Biochemist: The target is bacterial uL18, a protein of the large ribosomal subunit. Its sequence is: MSKKSKLYLRNKKRKRTKSSLKLGTHPRLVVYRSNIHIYAQVIDDNKSITLVAASSNDKKLSSSISKAKGKIEKSKVVGEAIGSELKSNKISQVIFDRNGYKYHGRIKALADSVRDVGIKL

The starting binder is a nanobody, numbered sequentially along its chain: EVQLVESGGGVVQPGRSLRLSCAASGFTFSDYIMHWVRQAPGKGLEWIGNILTKGSTYYNPSLKSLVTISRDDSTNTLYLQMNSLRAEDTAIYYCARTDFSYGIKYYWGKGTLVTVSS

Predicted complex (target, then binder):
Amino acid sequence: MSKKSKLYLRNKKRKRTKSSLKLGTHPRLVVYRSNIHIYAQVIDDNKSITLVAASSNDKKLSSSISKAKGKIEKSKVVGEAIGSELKSNKISQVIFDRNGYKYHGRIKALADSVRDVGIKL
Amino acid sequence: EVQLVESGGGVVQPGRSLRLSCAASGFTFSDYIMHWVRQAPGKGLEWIGNILTKGSTYYNPSLKSLVTISRDDSTNTLYLQMNSLRAEDTAIYYCARTDFSYGIKYYWGKGTLVTVSS
């Protein structure tokens, strides 16, 4: 692999992440996770405003989270919750930001649940 | 035509409470996220918080203990309750509606001035 090609891909990846997210076009759904919890936040980056949020640490989700069998299922609960809030508030599309995590496991489960509710990502 | 008209501003003493109202017309109020934003003299816009269509609220963390946002969909009215007012709360207060159909757009009211002065 050429040196110019590698440097270009790295710089393009950083700039394309910002560009391909198309900040200001649609809200950005960002995920964060710890060993115990998963968090989702939908934000307007141009104004630094939180539009919707949900997490496995939310009191109102505590019953569903306690019944979930493992971290994957907890991630599905969070994805369903934030997806339902988005739908109810006429937000039909978001830009999914995996926040540097690999798109599998808990991250994928959250994203799939958001799609299953009817949100385009 | 979307219209947002804030009211309830005025001069108030430090430590007192004040409730602002925002009357909405020209759209189905119950279908939209609504926000409160303020602008102190010589400062930029500061987001206070929002309220979602089902009543969930999110606040600027620096203001969370001082403010409460509510909505009454039967009267198309948004409210901001402010407690323990201080001089730094002097600002023009705006309500706003967010639209997501073609990106993120905000529709702003004309604002109401709150002056906290002893």

Where does it sit?

Structural biologist: Against the target's strand residues Ile49 to Ala53, the helix carrying Glu85, Ser88 and Asn89, and their surroundings. All structures and effects on binding here are computed, not measured.

Biochemist: What does serine in place of the binder's Asp31 do?

Structural biologist: Asp31, in CDR1, forms a salt bridge with target Lys90. The change is predicted to be tolerated, without gain, so it is not kept. Serine hardly reaches the lysine, suggesting the bridge is dispensable.

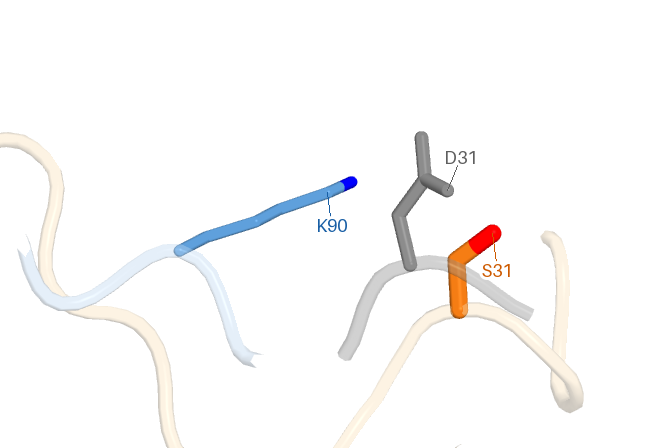
Serine in place of Asp31 near target Lys90, with the old side chain gray, the new one orange and target residues blue. Only one of the repeated predictions is pictured each time, with dashes for its possible hydrogen bonds; the text counts only contacts that most of the models share.

Biochemist: And phenylalanine in place of Asn50, with arginine in place of Ser56?

Structural biologist: In CDR2, Asn50 hydrogen-bonds to the backbone of target Thr50, and Ser56 to target Glu85. Computed binding goes down sharply. No reliable pose emerges; crowding is plausible, but neither change can be singled out.

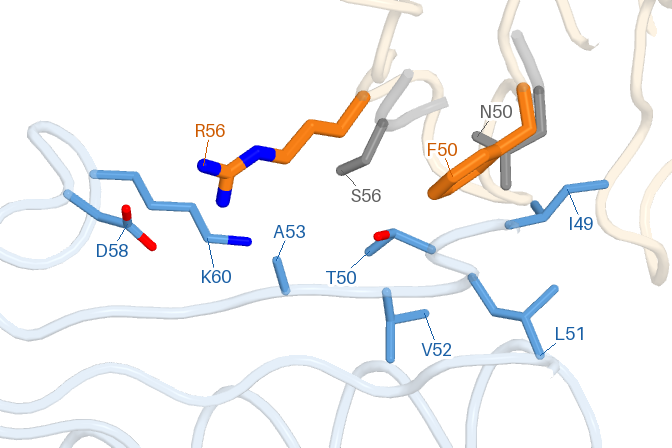
Phenylalanine in place of Asn50 and arginine in place of Ser56, with target Ile49 to Ala53 and Lys60.

Biochemist: What about threonine in place of Lys54?

Structural biologist: This CDR2 lysine lies against target Ser88 and hydrogen-bonds to it. The design is a poorer predicted binder. Its placement is uncertain, though threonine may be too short to reach the helix.

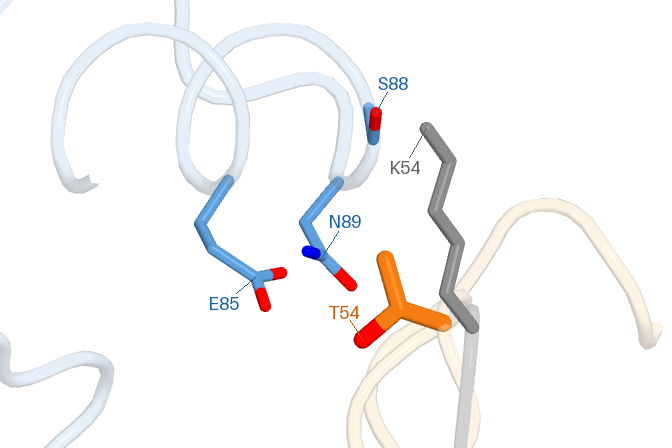
Threonine in place of Lys54, with target Glu85, Ser88 and Asn89.

Biochemist: Proline in place of Asp31, with arginine in place of Tyr106?

Structural biologist: Asp31 pairs with target Lys90, while Tyr106 in CDR3 hydrogen-bonds to target Asp44 and rests against target Asp44, Lys47 and Ile49. The pair is predicted to be very damaging. The new contacts are unclear, but lost aromatic packing or a proline-constrained loop could be responsible.

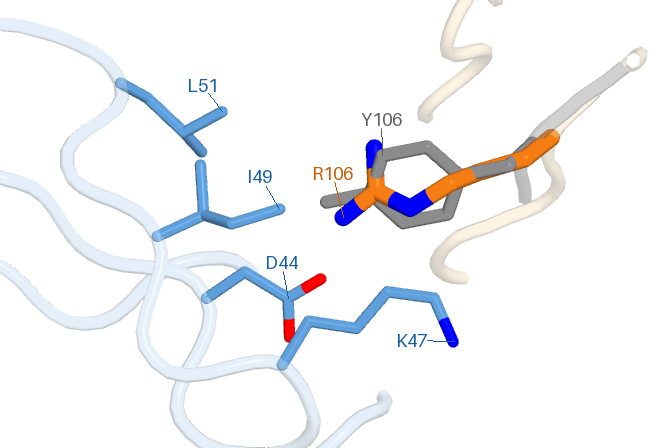
Arginine in place of Tyr106, with target Asp44, Lys47 and Ile49.

Biochemist: How about glutamine in place of Ile33 and aspartate in place of Lys54?

Structural biologist: Ile33 in CDR1 touches target Asn89, and Lys54 touches target Ser88. This design is predicted to bind far worse. It has no dependable pose, so repulsion between aspartate and target Glu85 is only a guess.

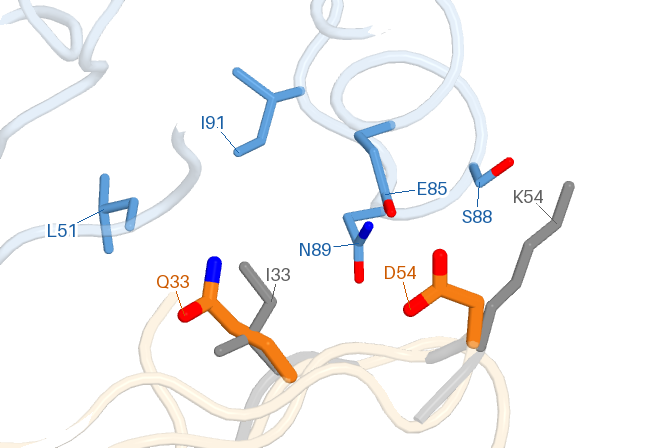
Glutamine in place of Ile33 and aspartate in place of Lys54, with target Glu85, Ser88 and Asn89.

Biochemist: And aspartate in place of His35?

Structural biologist: This CDR1 histidine only grazes target Ile49 and Leu51. The change is computed to be unfavorable. The pose is unresolved, but a charge beside those hydrophobic residues is probably costly.

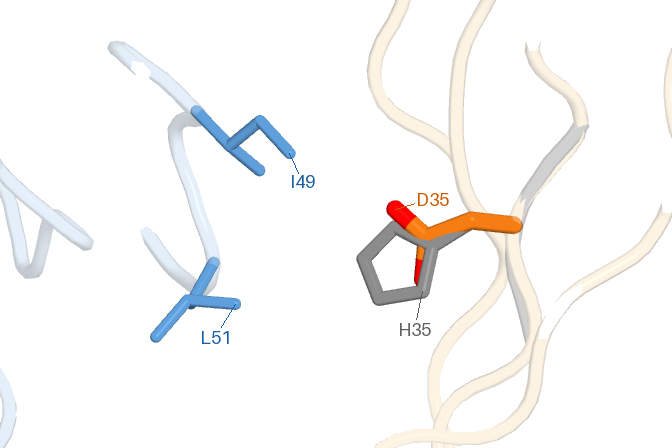
Aspartate in place of His35, with target Ile49 and Leu51.

Biochemist: What about valine in place of Thr53?

Structural biologist: Thr53 in CDR2 hydrogen-bonds to the backbone of target Ser88. It also sits against target Asn89, bonding through both side chain and backbone. Computed binding goes up, making this the best design so far. Valine keeps the packing and backbone bond to Asn89, so the hydroxyl's bonds may not have repaid the cost of shedding water.

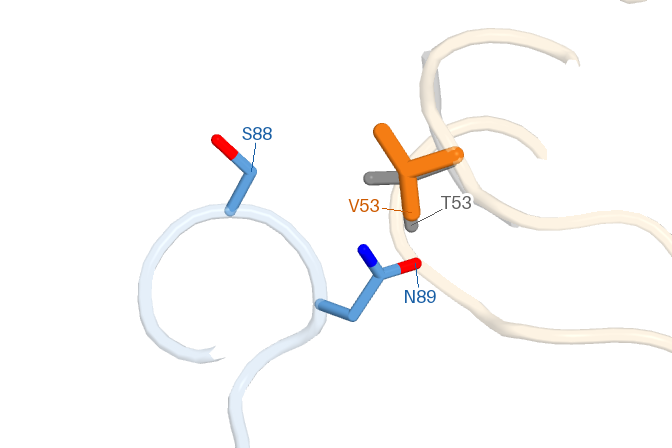
Valine in place of Thr53, with target Ser88 and Asn89.

Biochemist: On that design, arginine in place of Lys54 and asparagine in place of Tyr58?

Structural biologist: Lys54 contacts target Ser88; Tyr58, also in CDR2, covers target Val52 and Ala53 and bonds to the latter's backbone. The pair is predicted to be advantageous, and both are kept. Arginine still touches Ser88, adding a hydrogen bond to target Ser84 and a salt bridge to target Glu85. Asparagine bonds to the backbone of target Leu51. Either change could supply the gain.

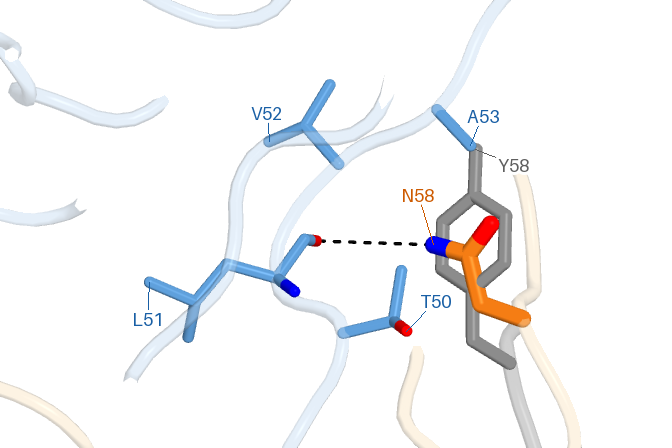
Asparagine in place of Tyr58, with target Thr50 to Ala53.

Biochemist: Isoleucine in place of Phe29, with glycine in place of Tyr102?

Structural biologist: Neither Phe29 in CDR1 nor Tyr102 in CDR3 touches the target consistently. The result is a better predicted binder and becomes the best design so far. The new residues make no steady contact either. Elsewhere, binder His35 settles against target Ile49, and binder Asp31 leaves target Lys90. The contacts do not clearly explain the gain.

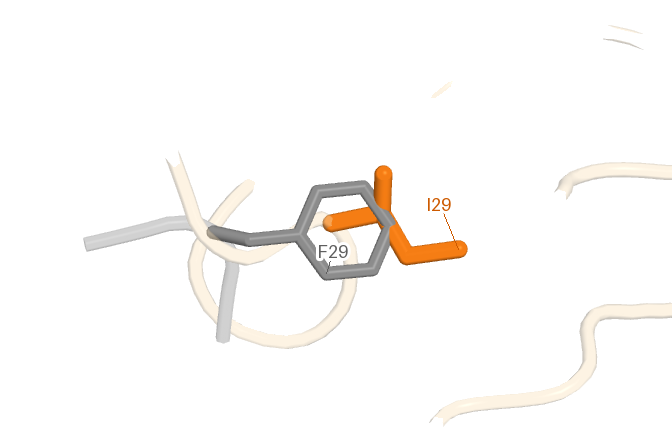
Isoleucine in place of Phe29, with no target residue close enough to draw.

Biochemist: What about threonine in place of Val53 and lysine in place of Arg54?

Structural biologist: Val53 meets target Asn89, and Arg54 spans target Ser84, Glu85 and Ser88. Restoring the original residues is computed to be unfavorable. Threonine regains a bond to Asn89, but lysine reaches only Ser88. The lost salt bridge may matter, though the earlier preference for valine could also account for this.

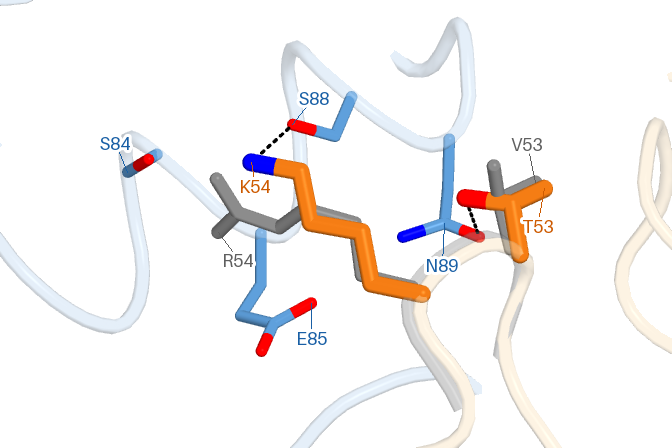
Threonine in place of Val53 and lysine in place of Arg54, with target Ser84, Glu85, Ser88 and Asn89.

Biochemist: And isoleucine in place of Asn50?

Structural biologist: In the best design so far, Asn50 bonds to the backbone of target Thr50 and Leu51. Computed binding drops steeply. Isoleucine leans on target Ile49 and Leu51, and the nanobody shifts. Hydrophobic contact apparently cannot replace asparagine's compact polar fit.

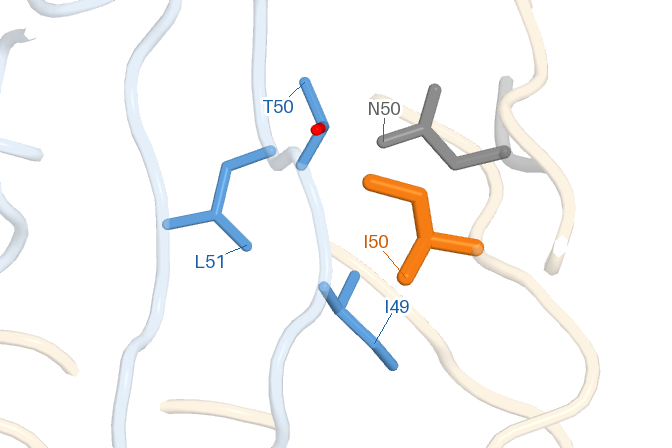
Isoleucine in place of Asn50, with target Ile49, Thr50 and Leu51.

Biochemist: Leucine in place of Phe100?

Structural biologist: This CDR3 ring nestles against target Leu51 and Ile91. Predicted binding is about unchanged, and phenylalanine stays. Leucine retains only the Ile91 contact, so a smaller hydrophobic side chain seems sufficient.

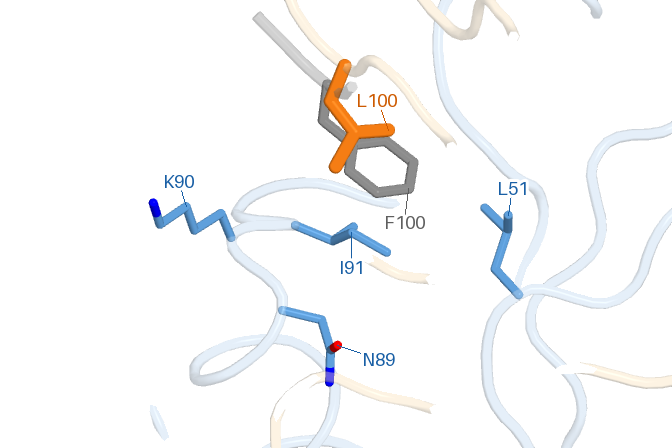
Leucine in place of Phe100, with target Leu51 and Ile91.

Biochemist: How does threonine in place of Ile33 fare?

Structural biologist: Ile33 rests against target Asn89. The change is predicted to be severely damaging. Threonine hydrogen-bonds to Asn89, but binder Val53 loses its hold on that residue, and binder Ser56 loses target Glu85. Isoleucine's nonpolar bulk may support the neighboring CDR2 contacts.

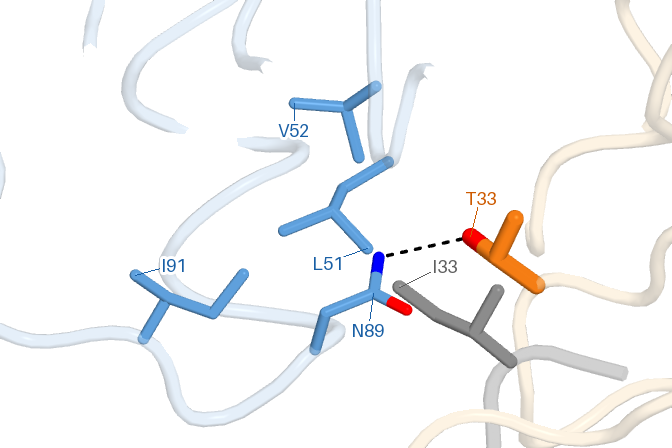
Threonine in place of Ile33, with target Leu51, Val52, Asn89 and Ile91.

Biochemist: Histidine in place of Ser56, with tryptophan in place of Thr98?

Structural biologist: Ser56 hydrogen-bonds to target Lys60 and Glu85, while Thr98 in CDR3 just brushes target Leu51. This is a much poorer predicted binder. It cannot be placed reliably; either larger side chain might crowd the interface.

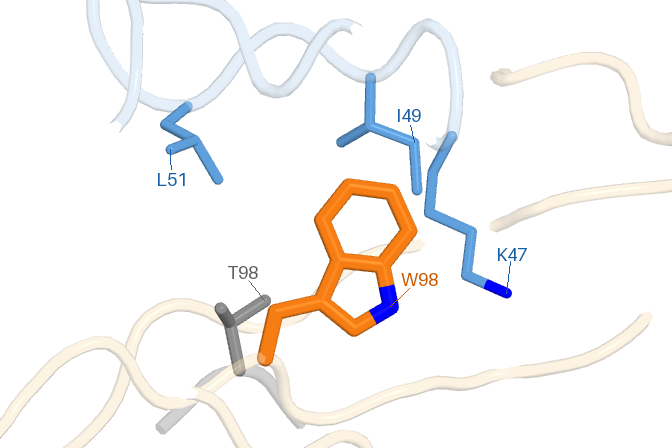
Tryptophan in place of Thr98, with target Lys47, Ile49 and Leu51.

Biochemist: What about aspartate in place of Leu52?

Structural biologist: The binder's Leu52, in CDR2, presses against the target's Val52. The change is computed to be strongly unfavorable. Aspartate touches target Asn89 and lies near target Glu85, which loses its bond to binder Ser56. Charge repulsion and lost hydrophobic packing are likely reasons.

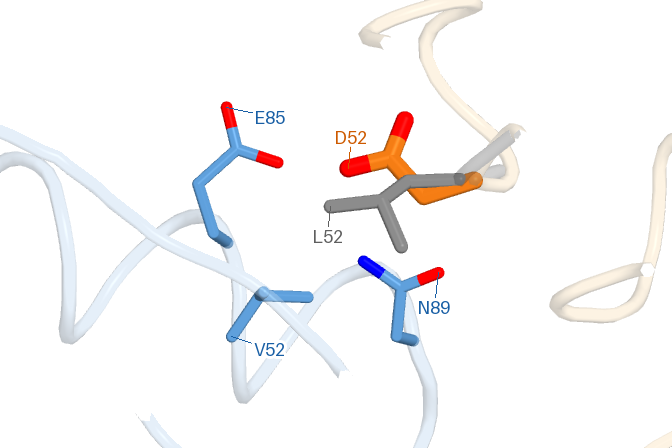
Aspartate in place of Leu52, with target Val52, Glu85 and Asn89.

Biochemist: And histidine in place of both Arg54 and Ser56?

Structural biologist: Arg54 bonds to target Ser84, Glu85 and Ser88, and Ser56 to target Lys60 and Glu85. The design is predicted to bind much worse. His54 keeps only Ser88, and His56 scarcely meets Lys60, so losing the polar network around Glu85 probably contributes.

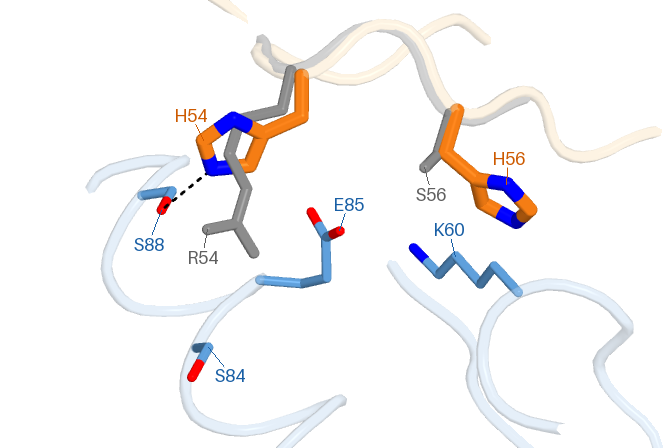
Histidine in place of Arg54 and Ser56, with target Lys60, Ser84, Glu85 and Ser88.

Biochemist: Histidine in place of Val53, with serine in place of Tyr106?

Structural biologist: Val53 holds target Asn89, and Tyr106 covers target Asp44, Lys47 and Ile49. Computed binding falls a long way. No trustworthy pose results; histidine may be too large, serine too small, or both.

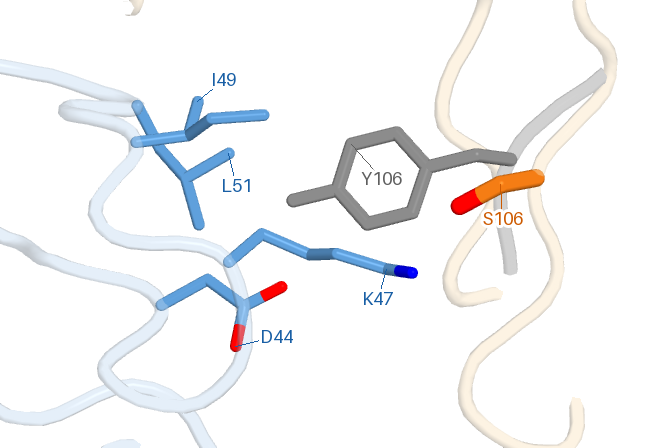
Serine in place of Tyr106, with target Asp44, Lys47 and Ile49.

Biochemist: What about tryptophan in place of Asn50 and asparagine in place of Arg54?

Structural biologist: Asn50 bonds to the target's strand backbone, and Arg54 to target Ser84, Glu85 and Ser88. Together the changes are predicted to be highly damaging. Tryptophan keeps the bonds to target Thr50 and Leu51, but the binder moves, and Asn54 makes only a hydrogen bond to Glu85. Added bulk or lost reach could be at fault.

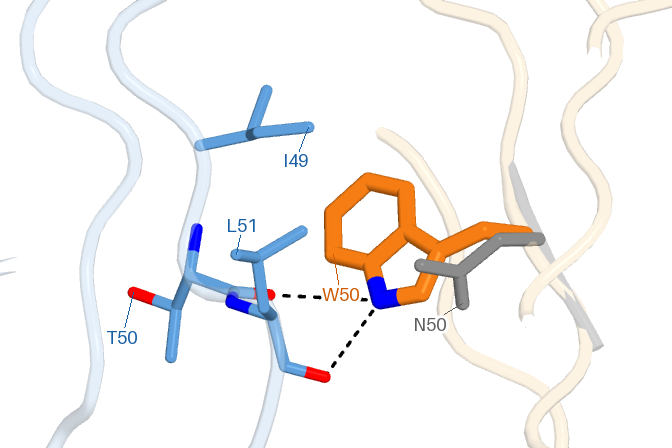
Tryptophan in place of Asn50, with target Ile49, Thr50 and Leu51.

Biochemist: Which design is best overall?

Structural biologist: The one carrying Ile29, Val53, Arg54, Asn58 and Gly102. It is predicted to bind far better than the start, with a confidently modelled interface: EVQLVESGGGVVQPGRSLRLSCAASGFTISDYIMHWVRQAPGKGLEWIGNILVRGSTNYNPSLKSLVTISRDDSTNTLYLQMNSLRAEDTAIYYCARTDFSGGIKYYWGKGTLVTVSS

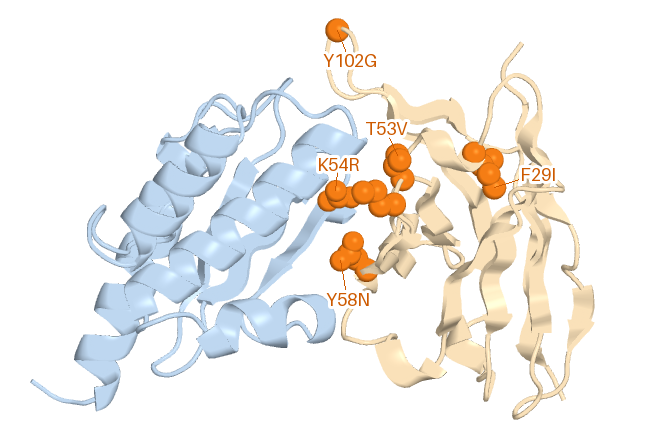
The final complex, with the target pale blue, the binder pale orange and side chains that differ from the start as orange spheres.

Biochemist: So what does this target want from a binder?

Structural biologist: Along the target's strand, the predictions favor compact, polar Asn50 for backbone bonding and hydrophobic Leu52, with the binder's His35 and framework Trp47 adding packing. Facing the helix, they favor nonpolar Ile33 and Val53 against target Asn89, and long, positive Arg54 with small, polar Ser56 around target Glu85. In CDR3, phenylalanine or leucine suits position 100, while Ile104 and Tyr106 cover target Asp44. The preferences for Arg54, Ser56 and Tyr106 rest on paired changes, and Trp47 and Ile104 are never varied.

The predictions argue against aspartate at binder positions 35 and 52, threonine at 33 and 54, and isoleucine at 50. Less certainly, they also disfavor bulky residues at 50 and 56, and giving up the tyrosine at 106.